Fitting a minibinder to holo-acyl-carrier protein synthase

How does a small protein cover a surface that is both oily and charged? This site on holo-acyl-carrier protein synthase from Mycoplasmatota mixes a tryptophan and several phenylalanines with arginines, lysines and glutamates. Covering the rings shields them from water, but covering a nearby charge is costly unless it finds a polar partner.

Target sequence: MNLGVDLVTISRFKNKNKEFIERLLSEEELVEFNKLDNEESKELFLARSWAIKEAIFKADNSYFKFNKINLIKINNEWNFKNFKISISHENDLLIAFVIKE

Starting binder: MVRLSDDELAHVEAVGNKYFKPEDQGVKRRLARLLAAVNRGSEEARDQLEDHVLDVLAAFADVPATPDVRRFFRNIHRAFFN

Co-folded model of the target and the binder:
Amino acid sequence: MNLGVDLVTISRFKNKNKEFIERLLSEEELVEFNKLDNEESKELFLARSWAIKEAIFKADNSYFKFNKINLIKINNEWNFKNFKISISHENDLLIAFVIKE
Amino acid sequence: MVRLSDDELAHVEAVGNKYFKPEDQGVKRRLARLLAAVNRGSEEARDQLEDHVLDVLAAFADVPATPDVRRFFRNIHRAFFN
């Protein structure tokens, strides 16, 4: 399947422990995560990373090692390899949609 | 899709038996318990399984992304997707 969608509840990512975070985030993403100074930004960062990586996995099951997926924001868009990524969030919900090109 | 078939559960078990190291048998047993509870309709188990998949990933860090491993993770993810 060349597309994937994932919906998450942002508050589910409140108080995640260090092991969870390190298994989810790439080394580069951990550096950015550790710069955040408030809980709401941290929850959103984790929720966004999870939703995008789940959507990528649904589009291509070979991408199951989430901490090997380094999401980079370029021109206000999230990027990874040949995936087109779109996200939206409102209230406590975040949705990620990806297309593998 | 919240219920894995008997064949899908057998595949998860077979791949787990093949790749989980001796030190990760606790991770393997918890995976089996959570999948069974999710198949019985437990929402709490579904939430726990979603977190636990990262523990399973860590146990598979050195395992190549072969077709059986990709299917294994697909089945686990399907169990906690809405």

The 82-residue binder meets the target with its third and fourth helices, the loop between them and its tail. Every structure and outcome here comes from prediction, and none has been tested experimentally. Each trial edits the parent, meaning the best design so far, and is compared with it.

Trial 1. A61D/F73L changes a loop alanine whose backbone hydrogen-bonds to target K65, and a helix 4 phenylalanine lying against target F57 and F64. Computed binding holds level, and the parent stays. Both new residues keep those partners, although a few contacts elsewhere lapse. A backbone bond needs no particular side chain, and leucine is still hydrophobic, which may explain the tolerance.

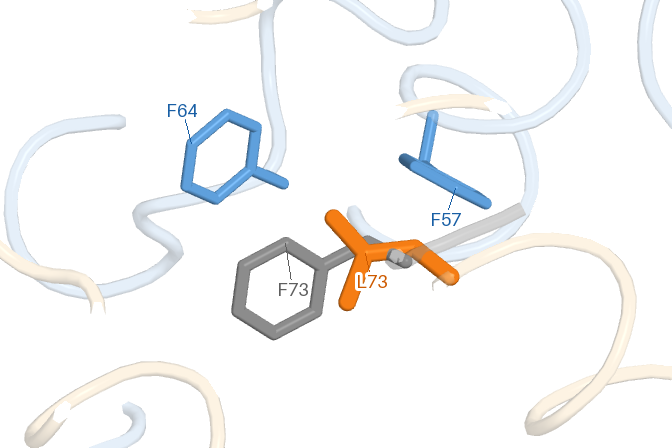
F73L beside target F57 and F64, with the old side chain in gray, the new one in orange and target residues in blue. The close-ups each come from a single predicted structure, whose polar contacts are dashed; the discussion ignores those that don't recur across predictions.

Trial 2. E50M replaces a helix 3 glutamate that forms a salt bridge with target R12 and both touches and hydrogen-bonds to target W50. The edit is expected to enhance affinity greatly, and it enters the parent. Methionine gives up the polar bonds and nestles against target R12, F13 and W50. A flexible, nonpolar chain probably suits this aromatic patch better than a carboxylate, which is costly to pull out of water.

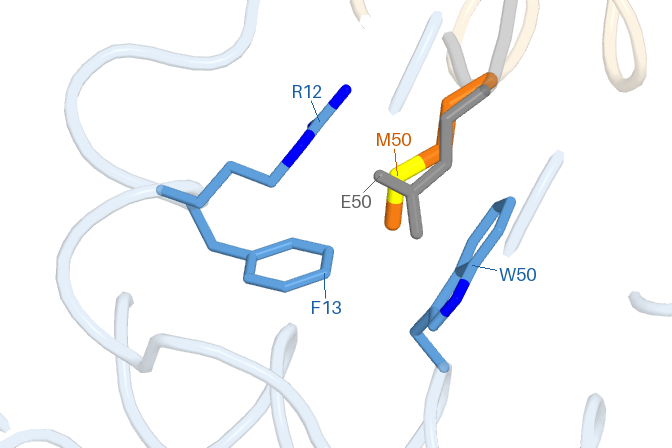
E50M with target R12, F13 and W50.

Trial 3. A58W/R70H alters a helix 3 alanine resting on target R23 and a helix 4 arginine lying along target N61 and S62. Computed binding goes down sharply. The tryptophan reaches target R23 and N67 and the histidine adds target F64, while binder R74 loses its packing against target N61. The bulky tryptophan may fit poorly, but either edit could be responsible.

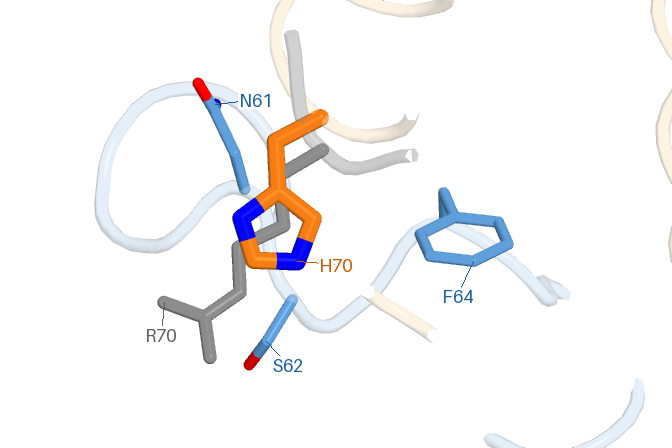
R70H near target N61, S62 and F64.

Trial 4. D55Y/R74S swaps out a helix 3 aspartate paired with target R23 and a helix 4 arginine hydrogen-bonded to target N61. The predicted effect is neutral, and neither edit is kept. Tyrosine leans on target R23, while serine only grazes target F57. The two polar bonds may be worth little, or the new packing may offset their loss.

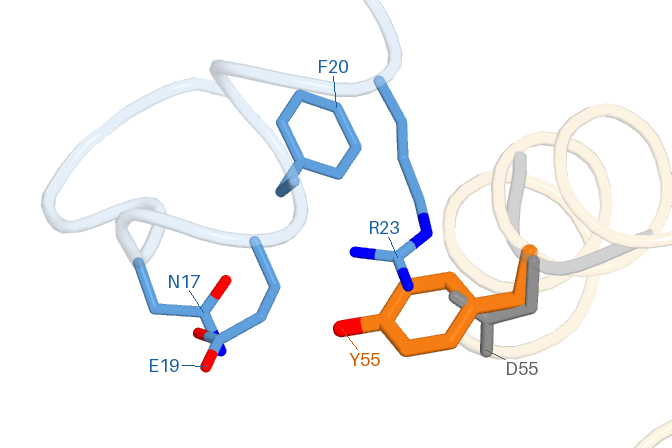
D55Y among target N17, E19, F20 and R23.

Trial 5. M50R/F81S changes the methionine against target R12, F13 and W50, along with a tail phenylalanine touching target K58. Predicted affinity is about the same, so the parent stands. Arginine still lies against target R12 and W50, despite sharing a positive charge with the former, and serine makes only faint contact with target E54 and K58. Both edits could be harmless, or one could be masking the other.

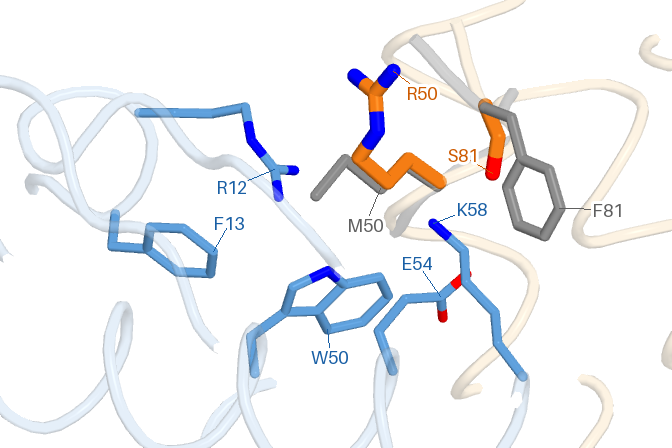
M50R/F81S with target R12, F13, W50, E54 and K58.

Trial 6. M50W puts tryptophan in place of the methionine that touches target R12, F13 and W50. The predicted effect is strongly negative. The new ring keeps all three partners, but binder D51, L54 and H77 lose their packing against target F20, L24 and F66, respectively. A large, rigid side chain here seems to prop the neighboring surfaces apart.

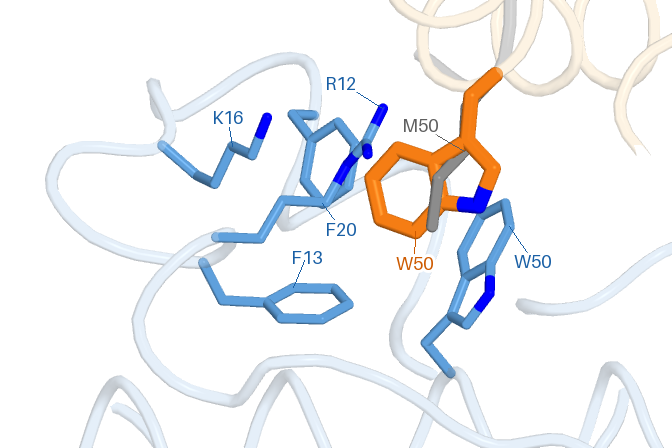
M50W amid target R12, F13, K16, F20 and W50.

Trial 7. D51E/A58G lengthens a helix 3 aspartate that pairs with target K16 and touches target F20, and trims the alanine beside target R23. Together they are expected to reduce affinity. Glutamate preserves the aspartate's contacts, but glycine hardly reaches target R23, and binder R74 loses its hydrogen bond to target N61. Glycine may loosen the helix, though the longer acid could also contribute.

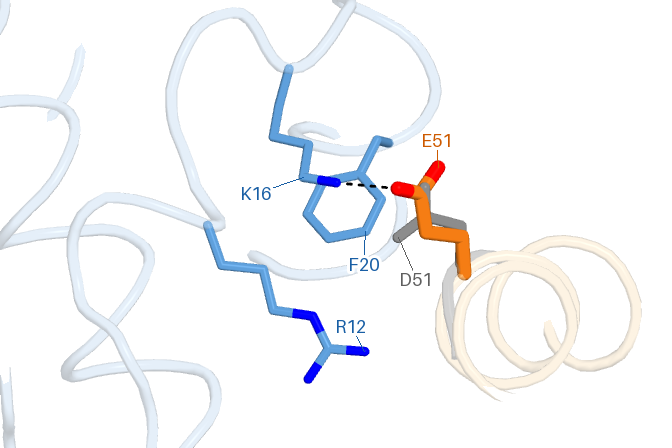
D51E alongside target R12, K16 and F20.

Trial 8. V63E replaces a loop valine whose backbone hydrogen-bonds to target K65. Computed binding is essentially unchanged, and the edit is set aside. Glutamate keeps the backbone bond and forms no salt bridge with that lysine, which suggests that the main chain does the work here.

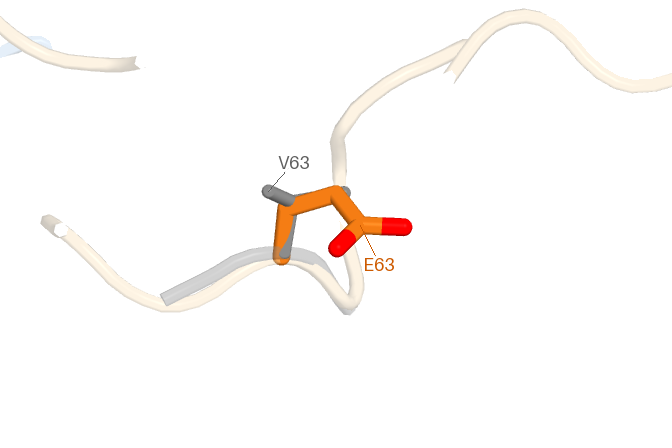
V63E, with no target residue close enough to be drawn.

Trial 9. M50E/D55T changes the methionine on target R12, F13 and W50, and the aspartate paired with target R23. Computed binding goes down. Glutamate regains its salt bridge to target R12 and touches target W50 but not F13, while threonine hydrogen-bonds to target R23. Given trial 2, the return of glutamate is a likely cause, although threonine's share is unknown.

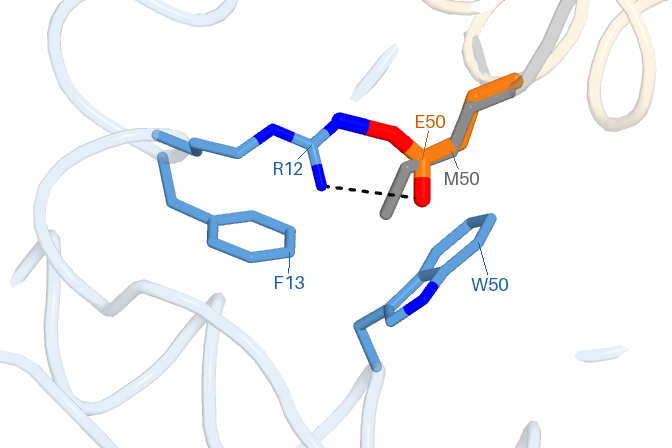
M50E next to target R12, F13 and W50.

Trial 10. K28R/M50F edits a helix 2 lysine with no lasting target contact, and the methionine against target R12, F13 and W50. The predicted effect is negative. Arginine likewise finds no steady partner, and phenylalanine keeps all of the methionine's, while binder F81 trades target K58 for D6. As in trial 6, a stiff ring may fit less well than a flexible chain, though it is not tested alone here.

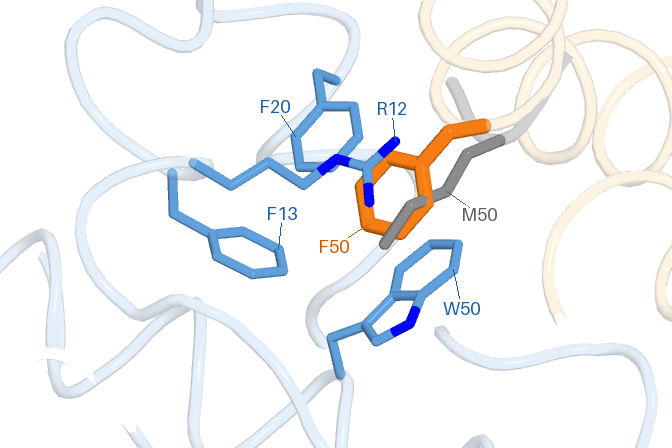
M50F with target R12, F13, F20 and W50.

Trial 11. M50W/D51Y replaces that same methionine and the adjacent aspartate, which pairs with target K16 and touches target F20. A large reduction in affinity is expected. The binder can no longer be placed reliably on the target, so no new contacts can be read. Tryptophan is already unfavorable alone, and exchanging a salt bridge for a second ring may add to the trouble.

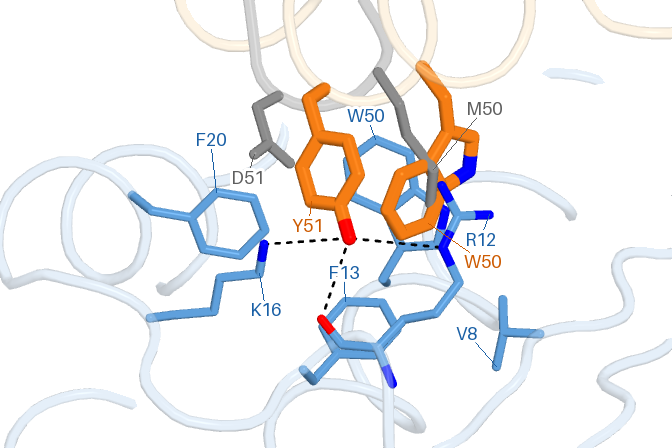
M50W/D51Y with target V8, R12, F13, K16, F20 and W50.

Trial 12. R70Q/F81S changes the arginine along target N61 and S62 and the tail phenylalanine on target K58. Computed binding goes up substantially, and both edits join the parent. Glutamine keeps the arginine's partners, while serine now hydrogen-bonds to target E54. A small polar residue may suit this charged spot better than a ring. Still, F81S brings no net gain alongside M50R in trial 5, so the credit belongs to the pair.

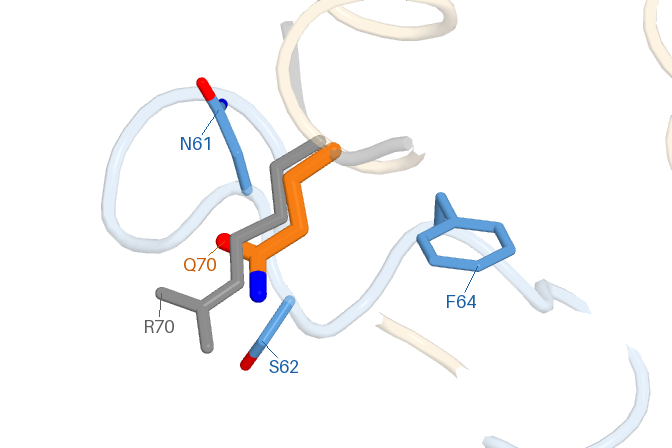
R70Q beside target N61, S62 and F64.

Trial 13. R74K exchanges the arginine that touches and hydrogen-bonds to target N61 for another positive residue. Little change in affinity is expected, and the parent keeps arginine. Lysine still touches target N61 but makes no hydrogen bond, suggesting, as trial 4 does, that this bond contributes little.

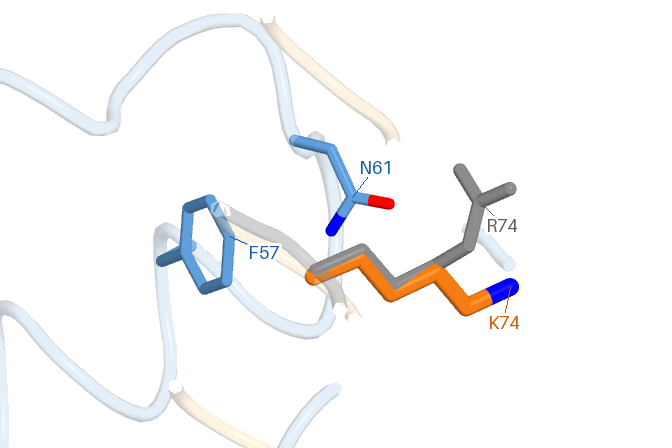
R74K near target F57 and N61.

Trial 14. L57M/Q70R alters a helix 3 leucine against target F64 and F66, and the glutamine on target N61 and S62. The predicted effect is positive, and this becomes the parent. Methionine spans target F64, K65 and F66, and arginine keeps the glutamine's partners. Binder L54 also gains target F66, and binder A65 gains target S62. Methionine's flexibility may help the binder settle against this target loop, although neither edit is isolated.

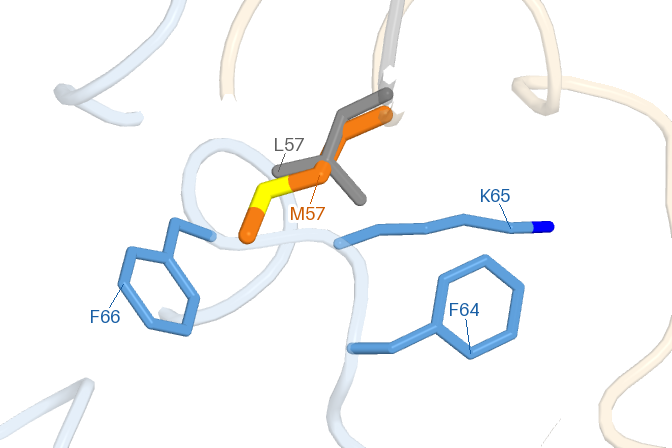
L57M with target F64, K65 and F66.

Trial 15. D51L/F60D replaces the aspartate that now bridges target R12 and K16 while touching target F20, and a helix 3 phenylalanine that only brushes target F64 and K65. Computed binding drops steeply. The binder's placement is too uncertain to assign contacts. Losing two salt bridges is a plausible cause, but a new charge at position 60 could also unsettle the binder's own fold.

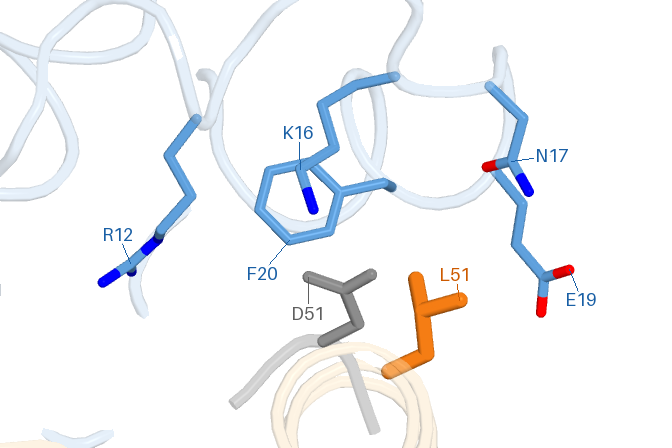
D51L among target R12, K16, N17, E19 and F20.

Trial 16. L54Y changes a helix 3 leucine surrounded by target F20, R23, L24, W50 and F66. This single edit is expected to reduce affinity greatly. Tyrosine loses target F66 and retains the rest. The mostly hydrophobic pocket probably matches leucine's compact shape and struggles to house a longer ring with a polar tip.

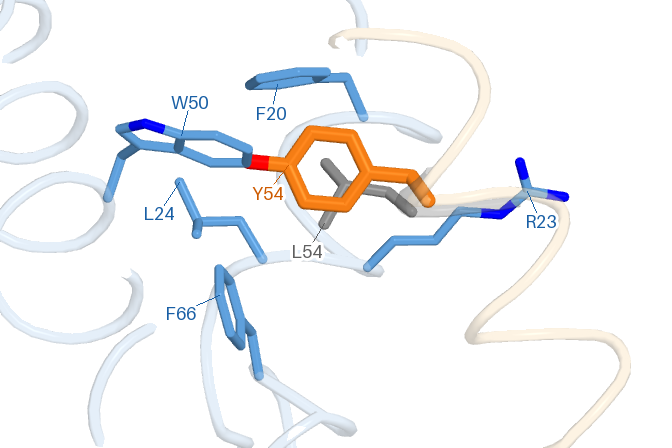
L54Y amid target F20, R23, L24, W50 and F66.

Trial 17. M50F/P64M edits the methionine now resting on target R12 and W50, and a loop proline that skims target F64. The predicted effect is large and negative. Phenylalanine adds target F13 and F20, and the new methionine reaches target F57, N61 and F64. However, the binder shifts: its D47 and D51 each lose a bond to target R12, and its L54 leaves target L24. The local gains seem to come at the expense of the overall fit.

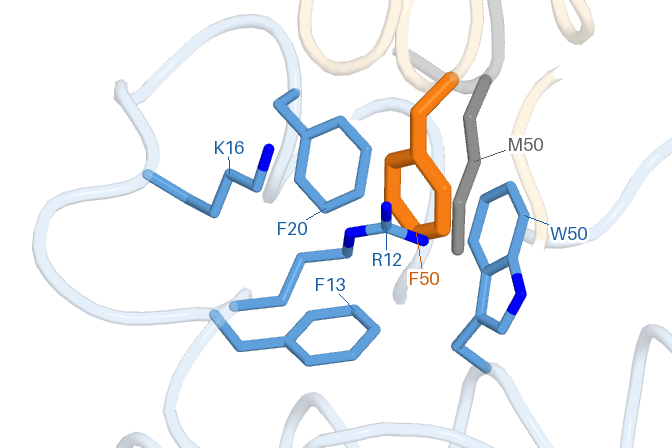
M50F alongside target R12, F13, K16, F20 and W50.

Trial 18. M57F/F73W enlarges the methionine across target F64, K65 and F66, and the phenylalanine on target F57 and F64. Computed binding falls far below the parent's. The new phenylalanine holds only target F64, while tryptophan keeps both partners. Binder D51, L54 and A65 lose links to target R12, F66 and S62, respectively. Extra bulk at either position may crowd the target loop.

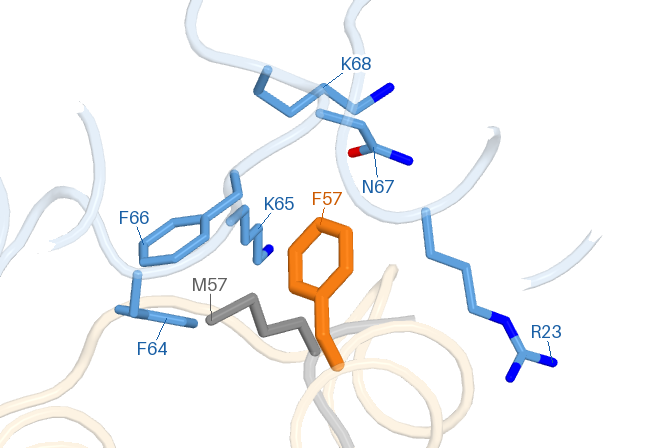
M57F with target R23, F64, K65, F66, N67 and K68.

Trial 19. L54Y/A61L changes the leucine among target F20, R23, L24, W50 and F66, and the alanine whose backbone bonds to target K65. Affinity is expected to be much reduced. Tyrosine retains only target F20 and W50, while the new leucine keeps the backbone bond and adds side-chain contact with target K65. In light of trial 16, tyrosine is probably enough to explain the loss.

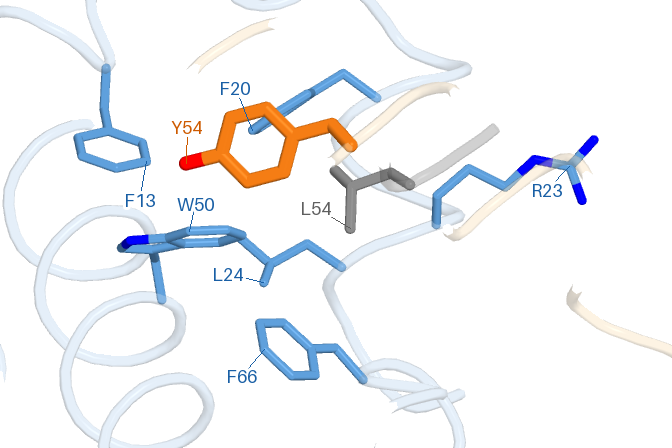
L54Y beside target F13, F20, R23, L24, W50 and F66.

The best design overall comes from trial 14. It carries E50M/L57M/F81S, with position 70 back at its original arginine, and is predicted to bind far better than the start.

Final binder: MVRLSDDELAHVEAVGNKYFKPEDQGVKRRLARLLAAVNRGSEEARDQLMDHVLDVMAAFADVPATPDVRRFFRNIHRAFSN

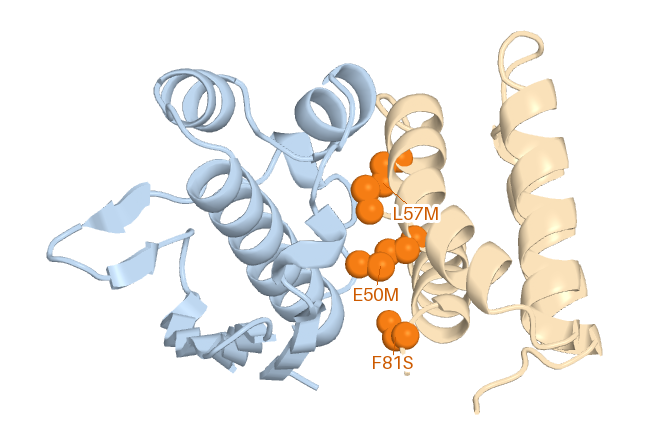
The final complex, with the target in pale blue, the binder in pale orange and side chains that differ from the start as orange spheres.

So what does this target want from a binder? Along helix 3, the predictions favor nonpolar side chains without rings. The clearest cases are methionine at position 50, against target R12 and W50, and leucine at 54, in the pocket lined by target F20, L24, W50 and F66. Methionine at 57, along the target loop from F64 to F66, is favored as part of a pair. Beside this core, binder D47 and D51 complement target R12 and K16, while the salt bridge from binder D55 appears replaceable.

On helix 4, the best design keeps F73, H77 and F80 against the target's aromatic residues, although leucine seems tolerated at 73 and the other two are untested. A serine at 81 that hydrogen-bonds to target E54 also features, with support only from paired edits. Binder positions 61 and 63, which bond through their backbones, look permissive, as does 74.

The predictions argue against glutamate or aromatic rings at binder position 50 and tyrosine at 54. Less directly, they discourage replacing binder D51 or A58, or enlarging 57 and 73 together. Overall, they favor side chains that fill their own space while leaving neighboring contacts intact.